# Reading a nanobody interface on phosphoribosyl-ATP pyrophosphatase

The surface our nanobody covers is mostly helical, with small nonpolar residues, aromatic rings and many charged side chains. It belongs to phosphoribosyl-ATP pyrophosphatase from Planctomycetota, an enzyme of histidine biosynthesis. All structures and binding effects here are predicted by computation, not measured in a laboratory.

Target: MSQPREILESLERVVWERKNAPSEKSYTSRLFSEGVPAIGAKVTEEAGELVEAAARESVERVVCEAADLLYHMLVLLAFRAVPLSRVEDELARRFGISGLAEKASRTDTAGIGQSAGGKNDCSK

Starting nanobody: QVQLQESGGGLVQAGGSLRLSCAASGNTSRILIMGWYRQAPGKEREFVAGIYVNGLTIYADSVKGRFTISRDNAKNTVYLQMNSLKPEDTAVYYCAVIRSPGRGSIEIYVYWGQGTQVTVSS

Co-folded model of the target and the binder:
Amino acid sequence: MSQPREILESLERVVWERKNAPSEKSYTSRLFSEGVPAIGAKVTEEAGELVEAAARESVERVVCEAADLLYHMLVLLAFRAVPLSRVEDELARRFGISGLAEKASRTDTAGIGQSAGGKNDCSK
Amino acid sequence: QVQLQESGGGLVQAGGSLRLSCAASGNTSRILIMGWYRQAPGKEREFVAGIYVNGLTIYADSVKGRFTISRDNAKNTVYLQMNSLKPEDTAVYYCAVIRSPGRGSIEIYVYWGQGTQVTVSS
């Protein structure tokens, strides 16, 4: 059984494969060909749908919309050649994990945040 | 299906201004972004400006500070105010709309206008 972290890393690899070896029938390849306007449109849409789901829909819908948002964030990062690990490093810095270690010159305390989910059908 | 009608192109001297309009009709539900692309002779089409449904705007670096995109939601119309025009802005300008077919869809639909010529003489 894959760990949640391994699933995100696997998804990131698939996204980078689509960037580097485009297929005209691939949704992700179409996003890369259209660039930030299209990818940003999906990130913005999924963020709004996540907020709406949290406000007035089921937990299952929240999970689906969060997964959709996370996927499109990975596409946007890949478009700019930014690996997910750089985002994780910045989060660790903000929450004091890396900063505490640097300031104290002590054991590595970096935590890696986990996103919810696996892939599910997000229809109602 | 979305139909896009551009207008406002023409010939203008460098330093001048033009305002492009693009009216969207047909199935305008779930439009995510409306915007403009341009294509100069012998070059690839490039993004110029876009406005998301939430009002956020994005611009190509080459037009920032000179071009302003805006939208009239009641008319499903997007405008591009182009100021301080330069000869390198000469191109066919295409209106574009990206819409989502529905929630849970992993598709986007991109619609293009027929284009309007902008020519900036030196």

Numbering runs sequentially along each chain, without an antibody scheme. Mutations are always in the binder, and each trial is compared with the reference, the best design so far.

## V53R+I106M

Q: V53 in CDR2 has no steady contact, while I106 in CDR3 rests on target Y27. Does V53R+I106M gain or lose affinity?

A: It is predicted to gain, and becomes the reference. R53 finds no steady partner, but M106 reaches target Y71 and H72 as well as Y27. Flexible methionine plausibly suits these rings, though the mutations are not tested separately.

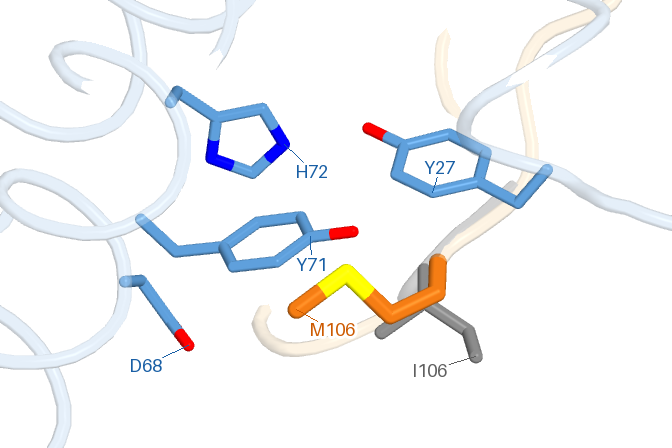
I106M near target Y27, D68, Y71 and H72, with the old side chain gray, the new one orange and target residues blue. Each close-up shows one of several predicted models, with close polar atoms joined by dashes; the description keeps to bonds found in a majority of the models.

## R30Y+L32H

Q: In CDR1, R30 forms salt bridges with target E45 and E49, and L32 lies against A41 and E45. Is R30Y+L32H expected to increase affinity?

A: No, a large decrease is expected, and the binder cannot be placed with confidence. Losing the positive charge and making position 32 polar could both contribute.

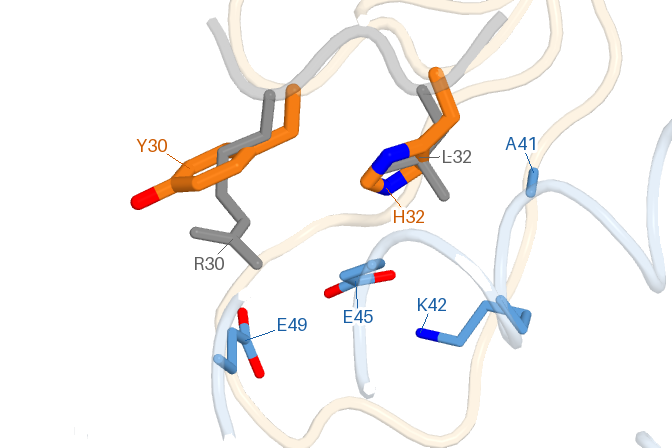
R30Y+L32H beside target A41, K42, E45 and E49.

## S100D

Q: S100 in CDR3 only grazes target K42 and E45. Is S100D a gain or a loss for binding?

A: Seemingly a gain in the model, so it joins the reference. D100 forms a salt bridge with target K42, and binder R53 now forms one with E45. Matching these neighboring opposite charges probably explains the benefit.

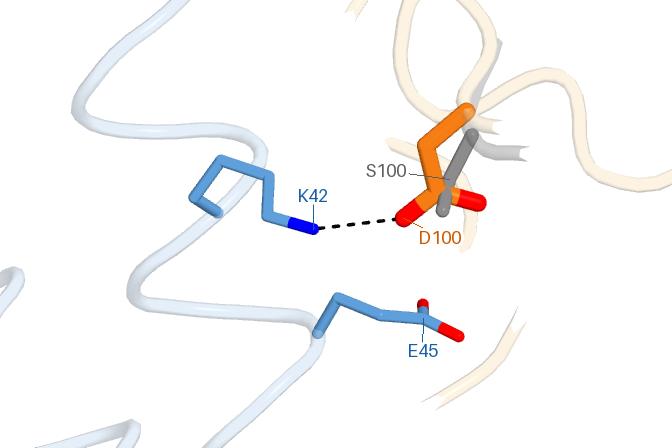
S100D beside target K42 and E45.

## R53F+I98R

Q: R53 pairs with target E45, and I98 in CDR3 sits against A38. Is binding preserved, improved or reduced following R53F+I98R?

A: Predicted binding is greatly reduced, and no reliable pose emerges. Phenylalanine cannot form a salt bridge, and arginine brings charge to a nonpolar contact; either might be responsible.

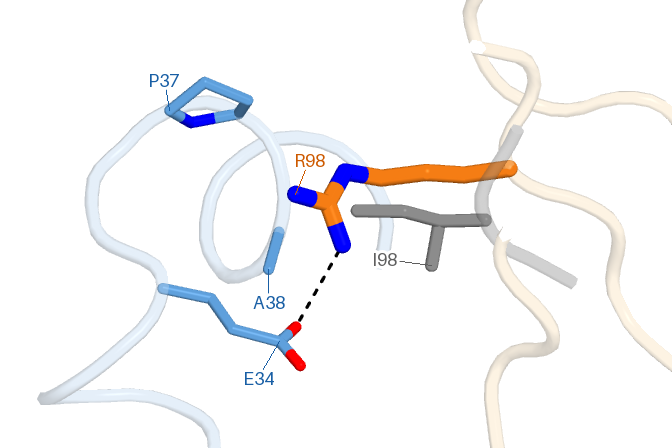
I98R near target E34, P37 and A38.

## R53I

Q: Now take R53, the partner of target E45, by itself. Would R53I be a step backward?

A: Yes, predicted binding worsens. I53 merely brushes E45, although binder I108 gains a backbone hydrogen bond to target R30. The salt bridge apparently matters in this reference.

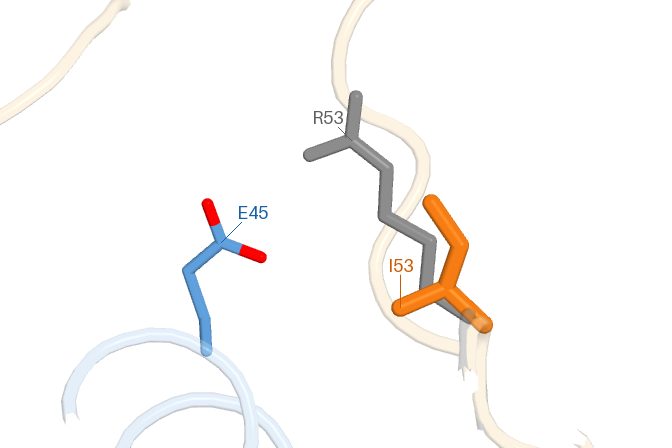
R53I beside target E45.

## Y52Q

Q: Y52 in CDR2 hydrogen-bonds to the backbone of target V36 and covers G40 and A41. Does Y52Q compromise binding?

A: No, predicted binding is about the same, and the reference stands. Q52 touches and hydrogen-bonds to target T44, while binder L32 shifts from A41 to K42. The new contacts seem to compensate for the old.

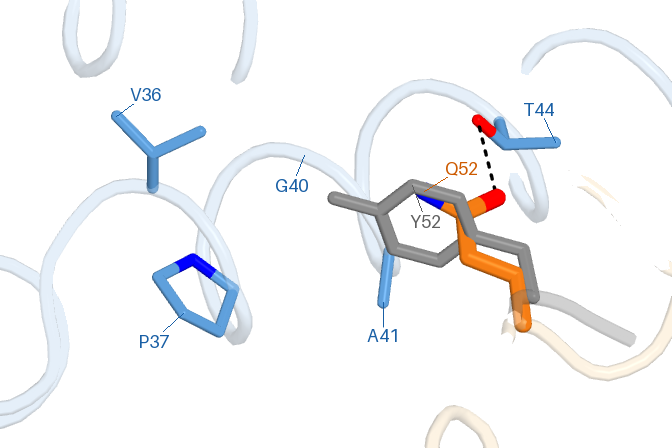
Y52Q among target V36, P37, G40, A41 and T44.

## G104I+M106I

Q: In CDR3, G104 skims target E49, D68 and C122, while M106 meets Y27, Y71 and H72. Does G104I+M106I gain or lose affinity?

A: It loses heavily in the prediction, leaving no trustworthy pose. Replacing glycine may crowd or stiffen the loop, and isoleucine lacks methionine's reach, but their effects cannot be separated.

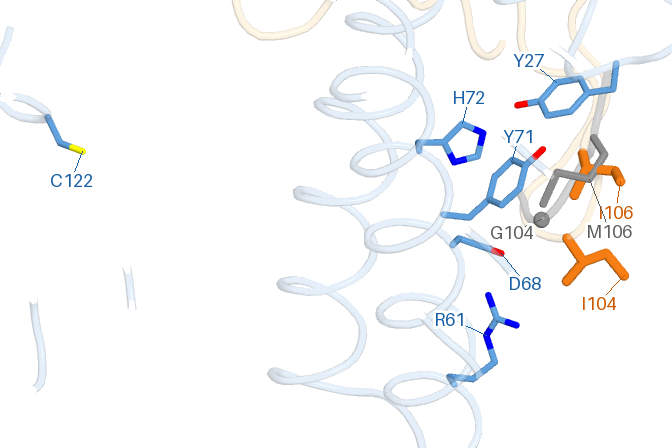
G104I+M106I near target Y27, R61, D68, Y71, H72 and C122.

## R30Y

Q: Return to binder R30, paired with target E45 and E49. Is R30Y alone expected to increase affinity?

A: No, a decrease is expected. Y30 holds no steady contact, suggesting that these glutamates need a positive partner. The loss is smaller than with R30Y+L32H, so histidine probably added to that decline.

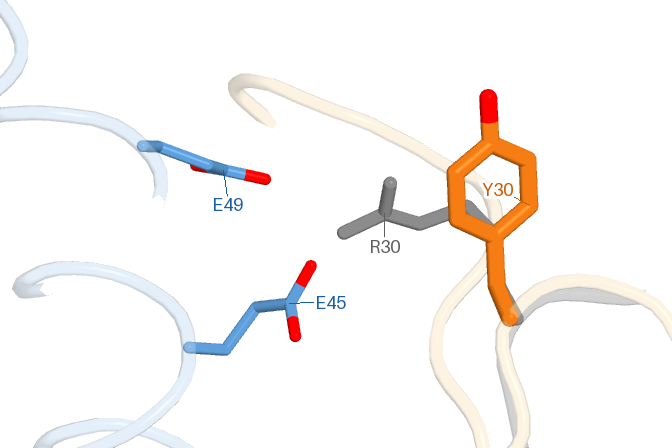
R30Y beside target E45 and E49.

## I98Y

Q: I98 leans on target A38. Is I98Y a gain or a loss?

A: Seemingly a wash in the model, so I98 stays. Y98 keeps A38 and also touches and hydrogen-bonds to target E34, while binder V110 loses its contact with E34. This looks like an even trade.

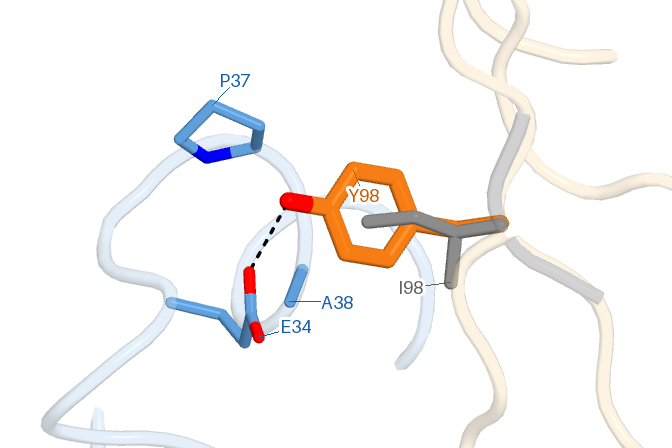
I98Y near target E34, P37 and A38.

## R103Y

Q: R103 in CDR3 lies against target E49 and forms salt bridges with E57 and E65, close to the like-charged R61. Is binding preserved, improved or reduced following R103Y?

A: Reduced, according to the prediction. Y103 makes only glancing contact with E49 and R61. The lost salt bridges probably outweigh any relief from repulsion.

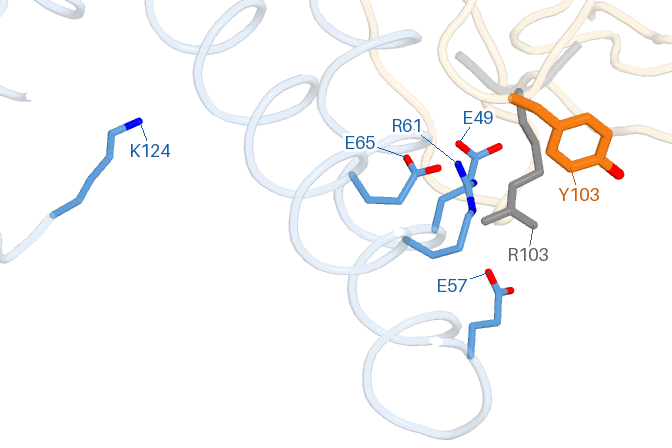
R103Y near target E49, E57, R61, E65 and K124.

## L32F+Y52W

Q: L32 touches target A41 and E45, while Y52 covers G40 and A41 and bonds to the V36 backbone. Would L32F+Y52W be a step backward?

A: Yes, predicted binding worsens sharply, and the binder's placement becomes uncertain. Enlarging both side chains around A41 may overcrowd the helix face.

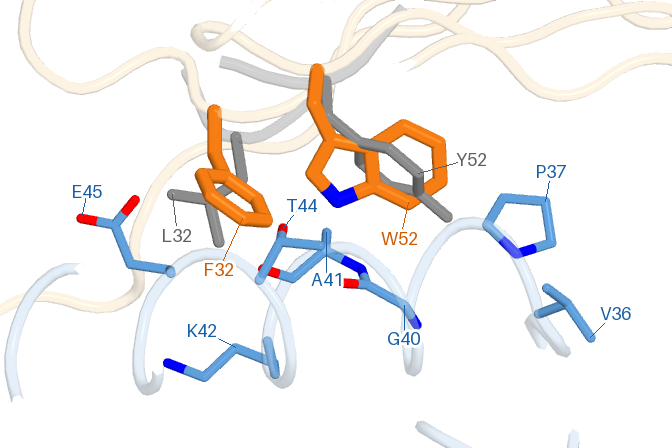
L32F+Y52W, laid onto the earlier design's pose, with target V36, P37, G40, A41, K42, T44 and E45.

## I33M+S105Q

Q: I33 in CDR1 rests on target P37 and A41, and S105 in CDR3 makes a backbone hydrogen bond to K42. Does I33M+S105Q compromise binding?

A: No, it strengthens predicted binding and becomes the reference. Both new residues only lightly touch those partners, while binder Y52 gains a hydrogen bond to the P37 backbone. A subtle resettling may help, but the contacts do not clearly explain the gain.

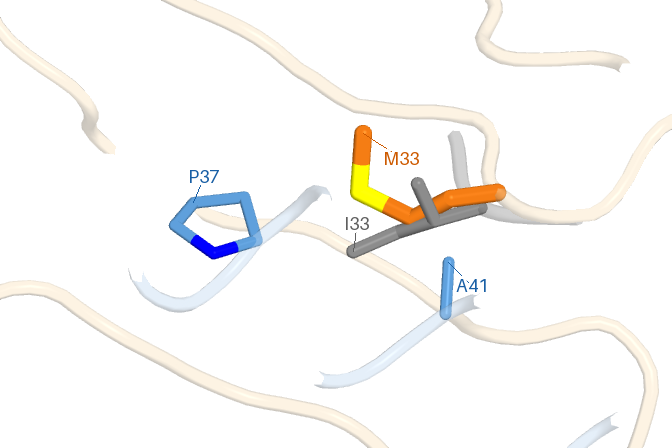
I33M beside target P37 and A41.

## D100S+M106I

Q: D100 pairs with target K42, and M106 spans Y27, Y71 and H72. Does restoring the starting residues, D100S+M106I, gain or lose affinity?

A: A large loss is predicted. S100 lacks the salt bridge, and I106 keeps only Y27. New backbone hydrogen bonds, from I106 to Y27 and binder Q105 to K42, evidently do not compensate. This fits the earlier benefit of S100D, without isolating methionine's share.

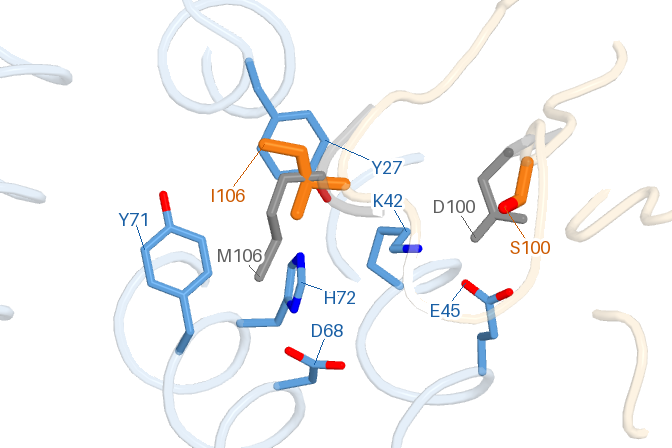
D100S+M106I near target Y27, K42, E45, D68, Y71 and H72.

## L32Y+Y52F

Q: L32 contacts target A41 and E45; Y52 covers G40 and A41 and bonds to the V36 and P37 backbone. Is L32Y+Y52F expected to increase affinity?

A: No, a steep decrease is expected. Y32 adds contact with K42, and F52 lies on P37, G40 and A41 but has no hydroxyl for hydrogen bonding. Binder R30 also loses target E45, and M106 loses Y71. Both the added bulk and the missing hydroxyl may be to blame.

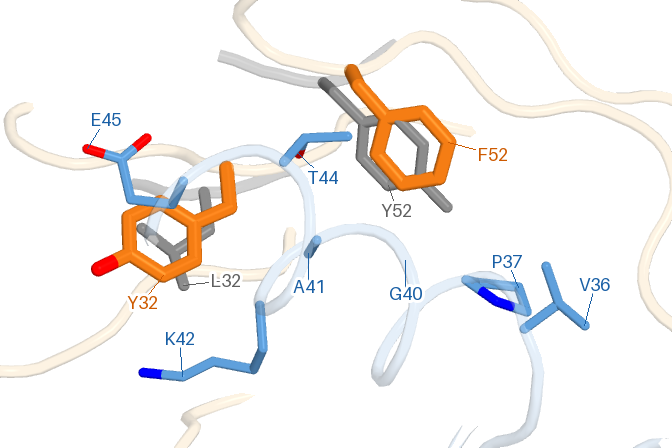
L32Y+Y52F among target V36, P37, G40, A41, K42, T44 and E45.

## L32F+V110I

Q: L32 sits on target A41 and E45, and V110 in CDR3 touches E34. Is L32F+V110I a gain or a loss?

A: Seemingly a large loss in the model. I110 keeps E34, but F32 trades A41 for K42, and binder R30 again loses its salt bridge to E45. A ring at 32 may disturb that pairing, though position 32 is never changed alone.

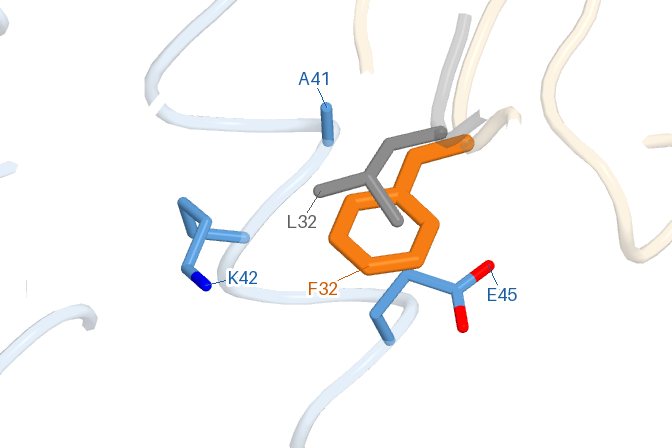
L32F beside target A41, K42 and E45.

## What this target wants from a binder

The best design carries I33M+V53R+S100D+S105Q+I106M. Its predicted binding is far better than the starting nanobody's, with moderate confidence in the modelled interface.

Final nanobody: QVQLQESGGGLVQAGGSLRLSCAASGNTSRILMMGWYRQAPGKEREFVAGIYRNGLTIYADSVKGRFTISRDNAKNTVYLQMNSLKPEDTAVYYCAVIRDPGRGQMEIYVYWGQGTQVTVSS

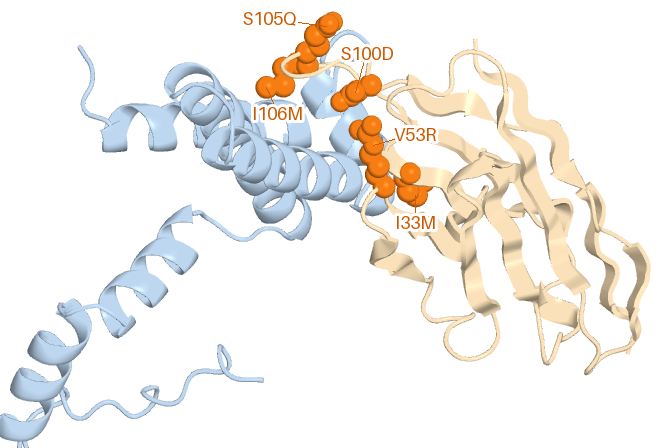
The final complex, with the target pale blue, the binder pale orange and side chains that differ from the start as orange spheres.

The predictions favor complementary charges most clearly: binder R30 against target E45 and E49, R53 against E45, R103 against E57 and E65, and D100 against K42. Binder E107 also pairs with target R30, though it is never varied.

Nonpolar contacts complete the interface. The favored design puts flexible M106 against target Y27, Y71 and H72, and modestly sized L32 against A41. Binder F47, I108 and V110 supply further packing. Position 52 accepts tyrosine or glutamine, both able to hydrogen-bond, and position 98 accepts isoleucine or tyrosine. M33 and Q105 are favored as a pair, for unclear reasons.

The predictions argue against removing the charges at binder positions 30, 53, 100 and 103. Rings at 32, arginine at 98 and isoleucine at 104 also look risky, although each appears only alongside another mutation.